# Designing a nanobody against RidA

The target is the bacterial enamine deaminase RidA: MPCKIIQPKHVHSTAGVGYSHVAMAGRTVYIAGQIALDPAGNLVGKGDAEAQTRQVYANLRAILVELGGGLGDIVKMTTYLTDRGQLEAFRRVRNAVFSEPFPPNTLLFIGGLAHPDYLVEIEAVAVLDCAPPAGTP

The starting nanobody, numbered sequentially rather than by an antibody scheme: QVQLQESGGGLVQAGGSLRLSCAASGYTFSRLVFGWYRQAPGKEREFVAAIHSDGSTYYADSVKGRFTISRDNAKNTVYLQMNSLKPEDTAVYYCAATRFEDGIPKSYWGQGTQVTVSS

The two are predicted to dock like this:
């Protein structure tokens, strides 16, 4: 079993939905797939993969900041898109949010997510205090 | 099934304050997540603030430090205290409640209350 299950407070609640947002084992953080729900549980960017991708990254950031880290601590992502036409929108957001060196990522196009309005889901693994110093090439 | 009714909107001068209320019925209040949203004319509805069932609060950057969301479970009411109001805060303000069923969020919306901030 994981050493600690965490219910972050700065993203939508998973109470009663059958899973938790986070499990930690030492400094390693396993983050459940994030969808484009705002903190009140409402979808951001219906029909808009760019807006949904921004919200998904905002949710990952909020979880990691609450745990004392940031997006720079991510060591692996898996990205699920529902349609190939969404790839360019996803890449624009990724390039605005991340810079070299990019974390490892698996990108998949799938038949659907838990609701047909969800276009983007991203799960992640982070290791706290893994981020390189700011400004280092 | 969840019904929401906002009140407390009105006209106020810049720098002033208003307190919005959202009365909820038709479901167990203490289990709902509430949010405030606003929509200015010609703009998309935007997130303002949220309060979870455990009392944790969240704010859009544009309102942090000026607005406070709260809930009173005994009165089945959510509040938005708005201080240091700016003309840019002018909008229709909506209360929303979110209920999770079988892992899927279901949202309920009020009719909205107008807030107008004049110079």

Every structure and binding effect here is computed, not measured.

## Candidate 1

Three substitutions enter the starting nanobody: alanine 50 to glycine and serine 56 to threonine in CDR2, and phenylalanine 100 to aspartate in CDR3. Computed binding goes down, so the starting design remains the current lead.

Originally, binder Ala50 rests against target Pro39 and Ala40, Ser56 against target Lys9, and Phe100 against target Val17. The candidate has no reliable bound structure, but trading an aromatic ring for a charge beside valine plausibly costs hydrophobic contact.

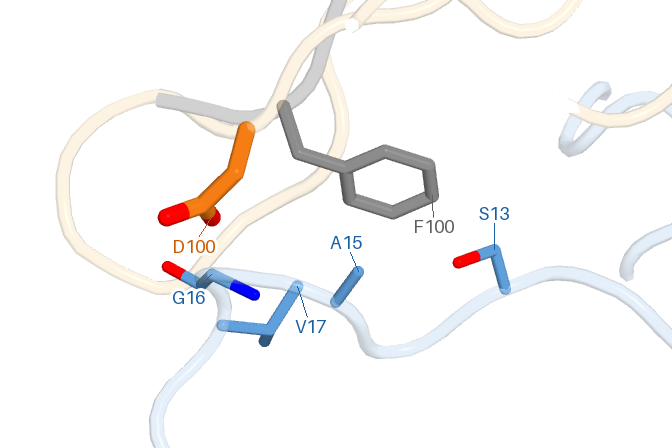
Phenylalanine 100 to aspartate, with the old side chain gray, the new one orange, and target Ser13, Ala15, Gly16 and Val17 blue. Throughout, dashed lines are the polar contacts of just the one model drawn; the text goes by what most predictions agree on, which may be fewer bonds.

## Candidate 2

CDR2 changes serine 56 to glutamate and tyrosine 58 to histidine. The pair scores below the current lead and is dropped.

Binder Tyr58 hydrogen-bonds to the backbone of target Lys9 and Lys9's neighbor His10, and lies against both and Pro39. Glutamate might seem a natural partner for that lysine, but the new arrangement is too uncertain to show a salt bridge or explain the loss.

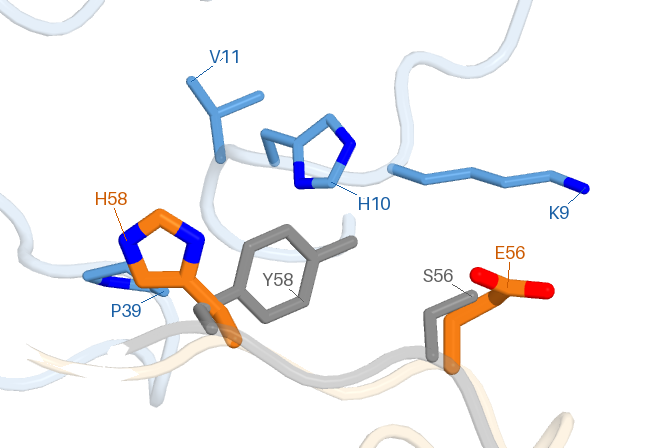
Tyrosine 58 to histidine and serine 56 to glutamate, with target Lys9, His10, Val11 and Pro39.

## Candidate 3

Serine 53 to glutamine accompanies tyrosine 58 to histidine, both in CDR2. Computed binding goes up sharply, and this becomes the current lead.

Binder Ser53 has no lasting contact, whereas the longer Gln53 hydrogen-bonds to target Ser13. Binder His58 gives up tyrosine's contacts with target Lys9, but hydrogen-bonds to target His10 and stays against His10 and Pro39. Since His58 also appears in candidate 2, the accompanying substitution matters: Gln53 may help, Glu56 may hurt, or both.

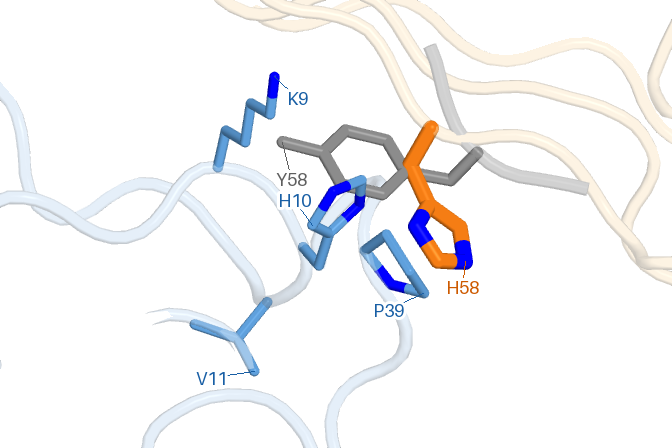
Tyrosine 58 to histidine, with target Lys9, His10, Val11 and Pro39.

## Candidate 4

CDR2 takes alanine 50 to tryptophan, histidine 52 to glutamine and histidine 58 to serine. The result scores far below the current lead.

In the lead, binder His52 hydrogen-bonds to the backbone of target Val11 and Pro39, bridging separate loops. The candidate cannot be placed with confidence. Tryptophan may crowd the space by target Pro39 and Ala40, while replacing both histidines may undo their hydrogen bonds.

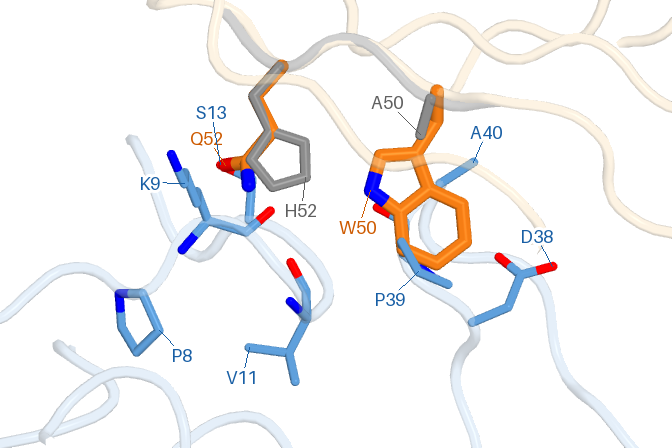
Histidine 52 to glutamine and alanine 50 to tryptophan, overlaid on the earlier design's pose, with target Val11, Ser13, Pro39 and Ala40.

## Candidate 5

Valine 33 to serine in CDR1 comes with isoleucine 104 to lysine in CDR3. Computed binding goes down steeply.

The lead's Val33 touches target Ala40, and its Ile104 touches target His115. Both hydrophobic side chains become polar, which could weaken packing, but no dependable complex emerges to confirm this.

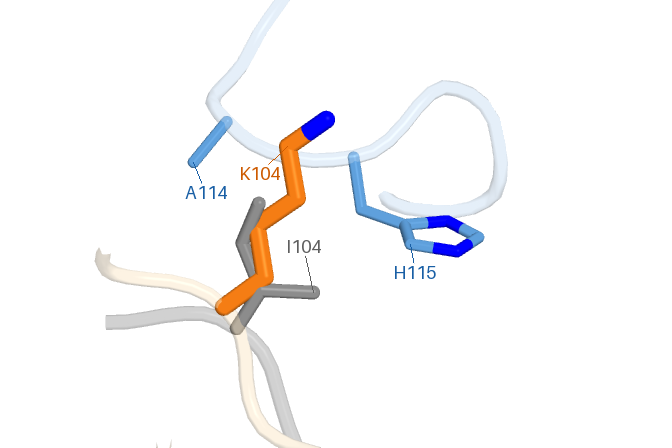
Isoleucine 104 to lysine, with target Ala114 and His115.

## Candidate 6

Each binding loop changes: valine 33 to glycine in CDR1, serine 56 to arginine in CDR2, and serine 107 to tyrosine in CDR3. This scores well below the current lead.

The lead's Ser107 hydrogen-bonds to target Asn42, a geometry that bulky tyrosine is unlikely to keep. Arginine also brings positive charge near target Lys9. These are inferences, since the candidate's placement is unresolved.

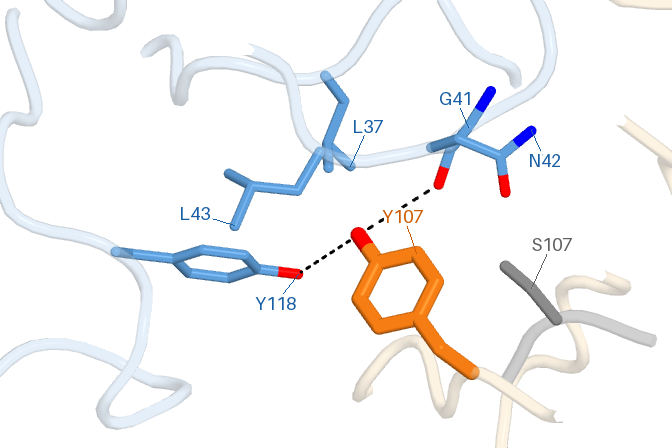
Serine 107 to tyrosine, with target Leu37, Gly41, Asn42 and Tyr118.

## Candidate 7

Valine 33 to serine in CDR1 joins arginine 99 to tyrosine and aspartate 102 to asparagine in CDR3. Computed binding goes up, and all three join Gln53 and His58 in the current lead.

Binder Ser33 only grazes target Ala40, and positions 99 and 102 make no steady contact before or after. Elsewhere, framework Trp109 gains contact with target Asn42, while binder Pro105 leaves target Leu37. These contacts do not clearly explain the gain; an indirect effect on CDR3 shape is possible.

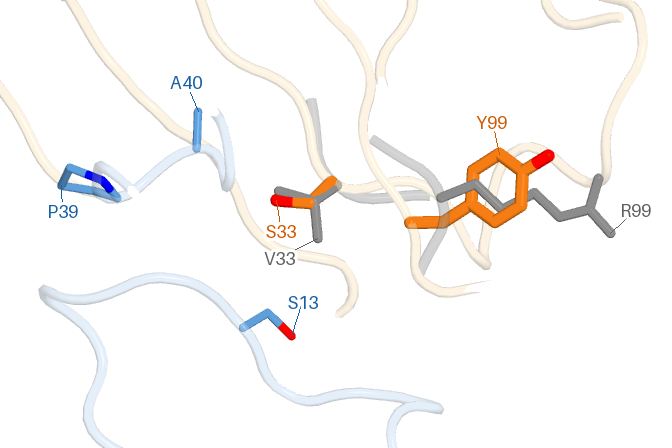
Valine 33 to serine and arginine 99 to tyrosine, with target Ser13, Pro39 and Ala40.

## Candidate 8

With histidine 58 to serine in CDR2 and serine 107 to lysine in CDR3, the nanobody scores far below the current lead.

No trustworthy bound structure results. Serine is probably too short to replace histidine against target His10 and Pro39, and lysine may be too long to preserve the hydrogen bond to target Asn42.

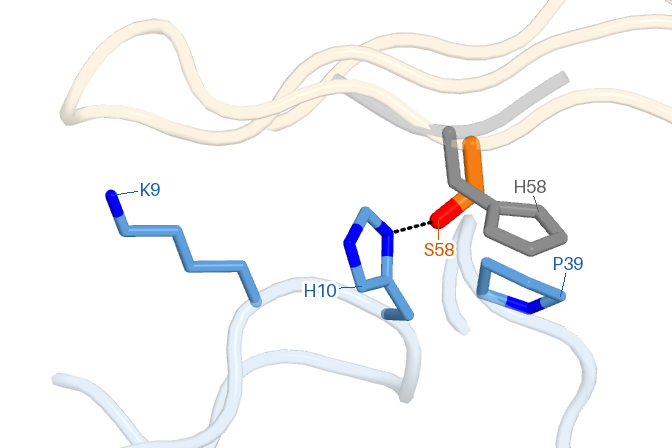
Histidine 58 to serine, with target Lys9, His10 and Pro39.

## Candidate 9

The substitutions are serine 56 to phenylalanine in CDR2 and phenylalanine 100 to glycine in CDR3. Computed binding goes down by a wide margin.

Binder Phe56 keeps the contact with target Lys9 and adds His10, and binder Pro105 regains target Leu37. However, Gly100 merely brushes target Ala15, Gly16 and Val17. Losing the ring against Val17, or making CDR3 more flexible, may outweigh the added contacts.

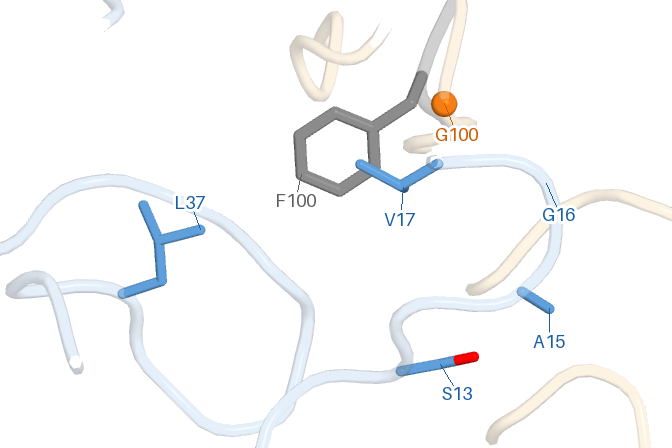
Phenylalanine 100 to glycine, with target Ala15, Gly16, Val17 and Leu37.

## Candidate 10

CDR3 receives threonine 98 to histidine, phenylalanine 100 to tyrosine and serine 107 to glycine. It scores below the current lead.

Binder His98 keeps threonine's hydrogen bond to the target Ala40 backbone and extends its packing from target Gly41 to Ala40 and Asn42. Tyr100 still meets target Val17, and Gln53 gains target Ala15. But both position 107 and framework Tyr37 lose their hydrogen bonds to target Asn42, a likely cost.

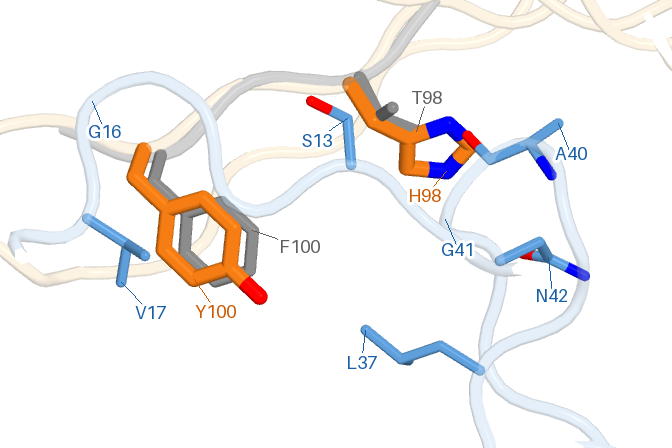
Phenylalanine 100 to tyrosine and threonine 98 to histidine, with target Val17, Ala40, Gly41 and Asn42.

## Candidate 11

Histidine 52 to phenylalanine and histidine 58 to tyrosine in CDR2 combine with phenylalanine 100 to tryptophan in CDR3. Computed binding goes down heavily.

Phenylalanine lacks the ring nitrogens with which binder His52 bonds to the target backbone, and tryptophan may fit poorly by target Val17. Tyr58 restores the starting residue. With the binding mode uncertain, the effects cannot be separated.

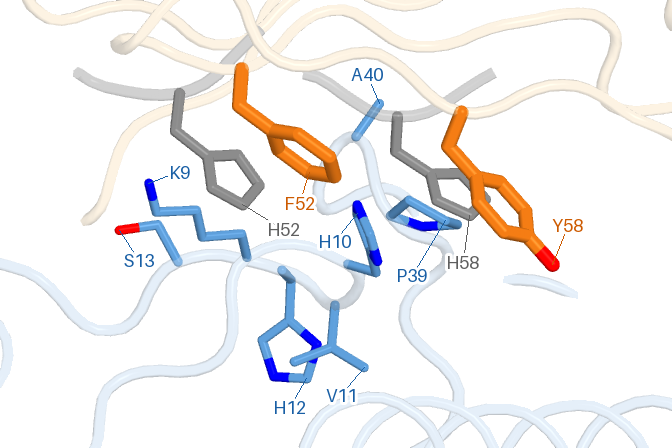
Histidine 52 to phenylalanine and histidine 58 to tyrosine, with target His10, Val11, Ser13 and Pro39.

## Candidate 12

This candidate carries alanine 50 to tyrosine and histidine 52 to leucine in CDR2, plus phenylalanine 100 to aspartate in CDR3. It scores far below the current lead.

The prediction settles on no clear complex. Tyrosine may crowd target Pro39 and Ala40, leucine cannot reproduce histidine's hydrogen bonds, and aspartate is a poor match for target Val17.

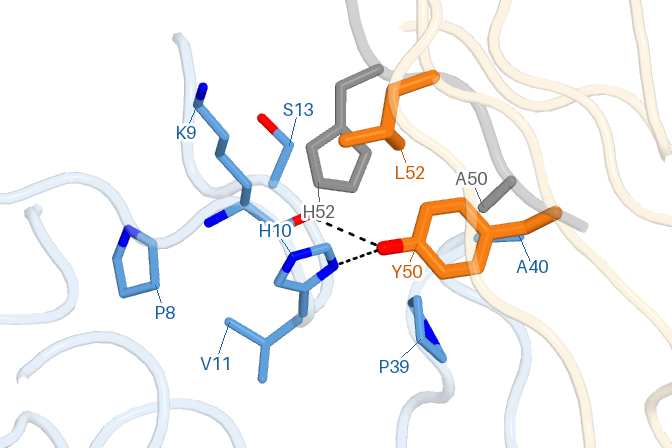
Histidine 52 to leucine and alanine 50 to tyrosine, with target Val11, Ser13, Pro39 and Ala40.

## Candidate 13

After serine 33 to asparagine in CDR1 and threonine 98 to arginine in CDR3, computed binding goes down sharply.

The lead's Ser33 skims target Ala40, while its Thr98 bonds to that residue's backbone and rests on target Gly41. Larger side chains may disturb this fit, although their positions cannot be modelled reliably.

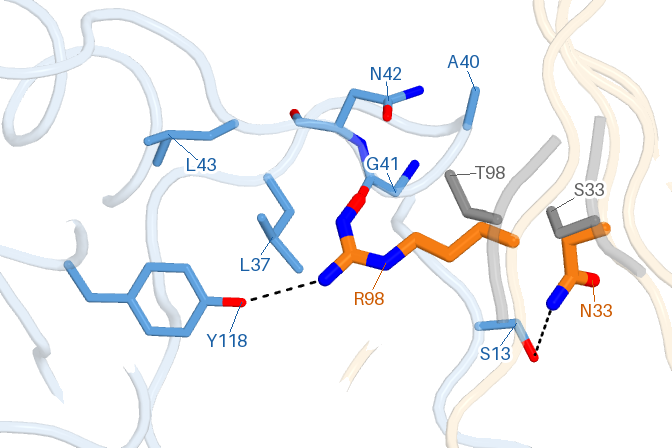
Threonine 98 to arginine and serine 33 to asparagine, with target Leu37, Ala40, Gly41 and Asn42.

## Candidate 14

Phenylalanine 34 to glycine in CDR1 is paired with phenylalanine 100 to valine in CDR3. Together they score well below the current lead.

Binder position 34 hardly contacts target Ala40 in either form, and Val100 keeps target Val17 while adding Gly16. The contacts do not explain the drop. Removing Phe34 may instead weaken the nanobody's internal packing.

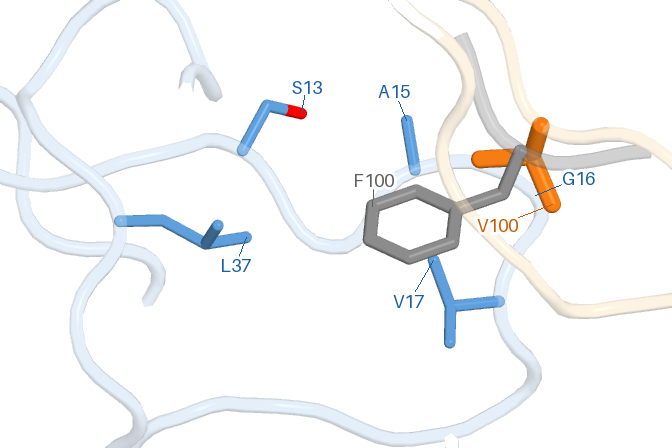
Phenylalanine 100 to valine, with target Ala15, Gly16, Val17 and Leu37.

## Candidate 15

CDR2 changes histidine 52 to methionine and histidine 58 to asparagine, and CDR3 changes phenylalanine 100 to valine. Computed binding goes down greatly.

Binder Asn58 retains contacts with target His10 and Pro39 and adds a hydrogen bond to the Lys9 backbone, while Val100 meets target Gly16 and Val17. Met52, however, only rests on target Pro39, losing the backbone hydrogen bonds. Binder Gln53 also loses target Ser13, Ser56 loses target Lys9, and Tyr37 loses target Ala40, suggesting that the surrounding interface loosens.

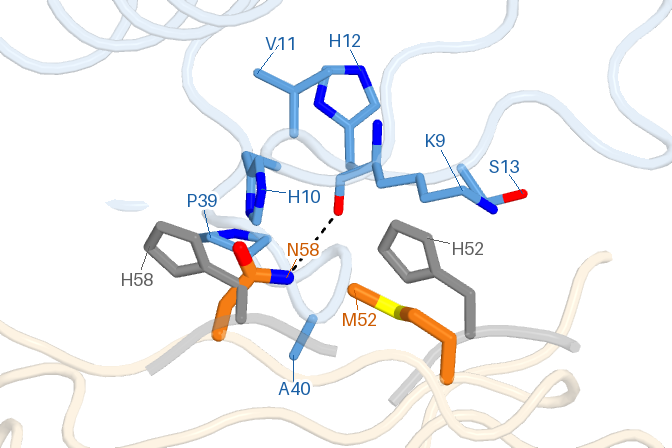
Histidine 52 to methionine and histidine 58 to asparagine, with target Lys9, His10, Val11, Ser13 and Pro39.

## What RidA wants from a binder

The best design is candidate 7, with predicted binding far above the start: QVQLQESGGGLVQAGGSLRLSCAASGYTFSRLSFGWYRQAPGKEREFVAAIHQDGSTHYADSVKGRFTISRDNAKNTVYLQMNSLKPEDTAVYYCAATYFENGIPKSYWGQGTQVTVSS

It carries valine 33 to serine, serine 53 to glutamine, tyrosine 58 to histidine, arginine 99 to tyrosine and aspartate 102 to asparagine.

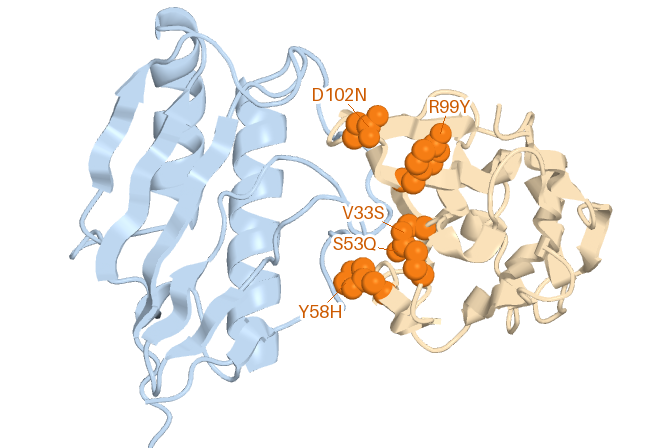
The final complex, with the target pale blue, the binder pale orange, and side chains that differ from the start as orange spheres.

The predictions favor a polar CDR2 that hydrogen-bonds to the target's loops: His52 to the backbone of target Val11 and Pro39, Gln53 to target Ser13, and His58 to target His10. Small residues suit binder positions 50 and 56, and phenylalanine at 100 covers target Val17.

Around target Asp38 to Asn42, they favor hydroxyl-bearing side chains at binder Tyr37, Thr98 and Ser107, supported by the framework rings of Phe47 and Trp109. Binder Pro105 adds contact with target His115.

Because substitutions always come in groups, individual rules remain tentative. The predictions disfavor combinations that replace binder His52, Phe34 or Phe100, add bulk at position 50, or sacrifice hydrogen bonds to target Asn42, even when new contacts appear elsewhere.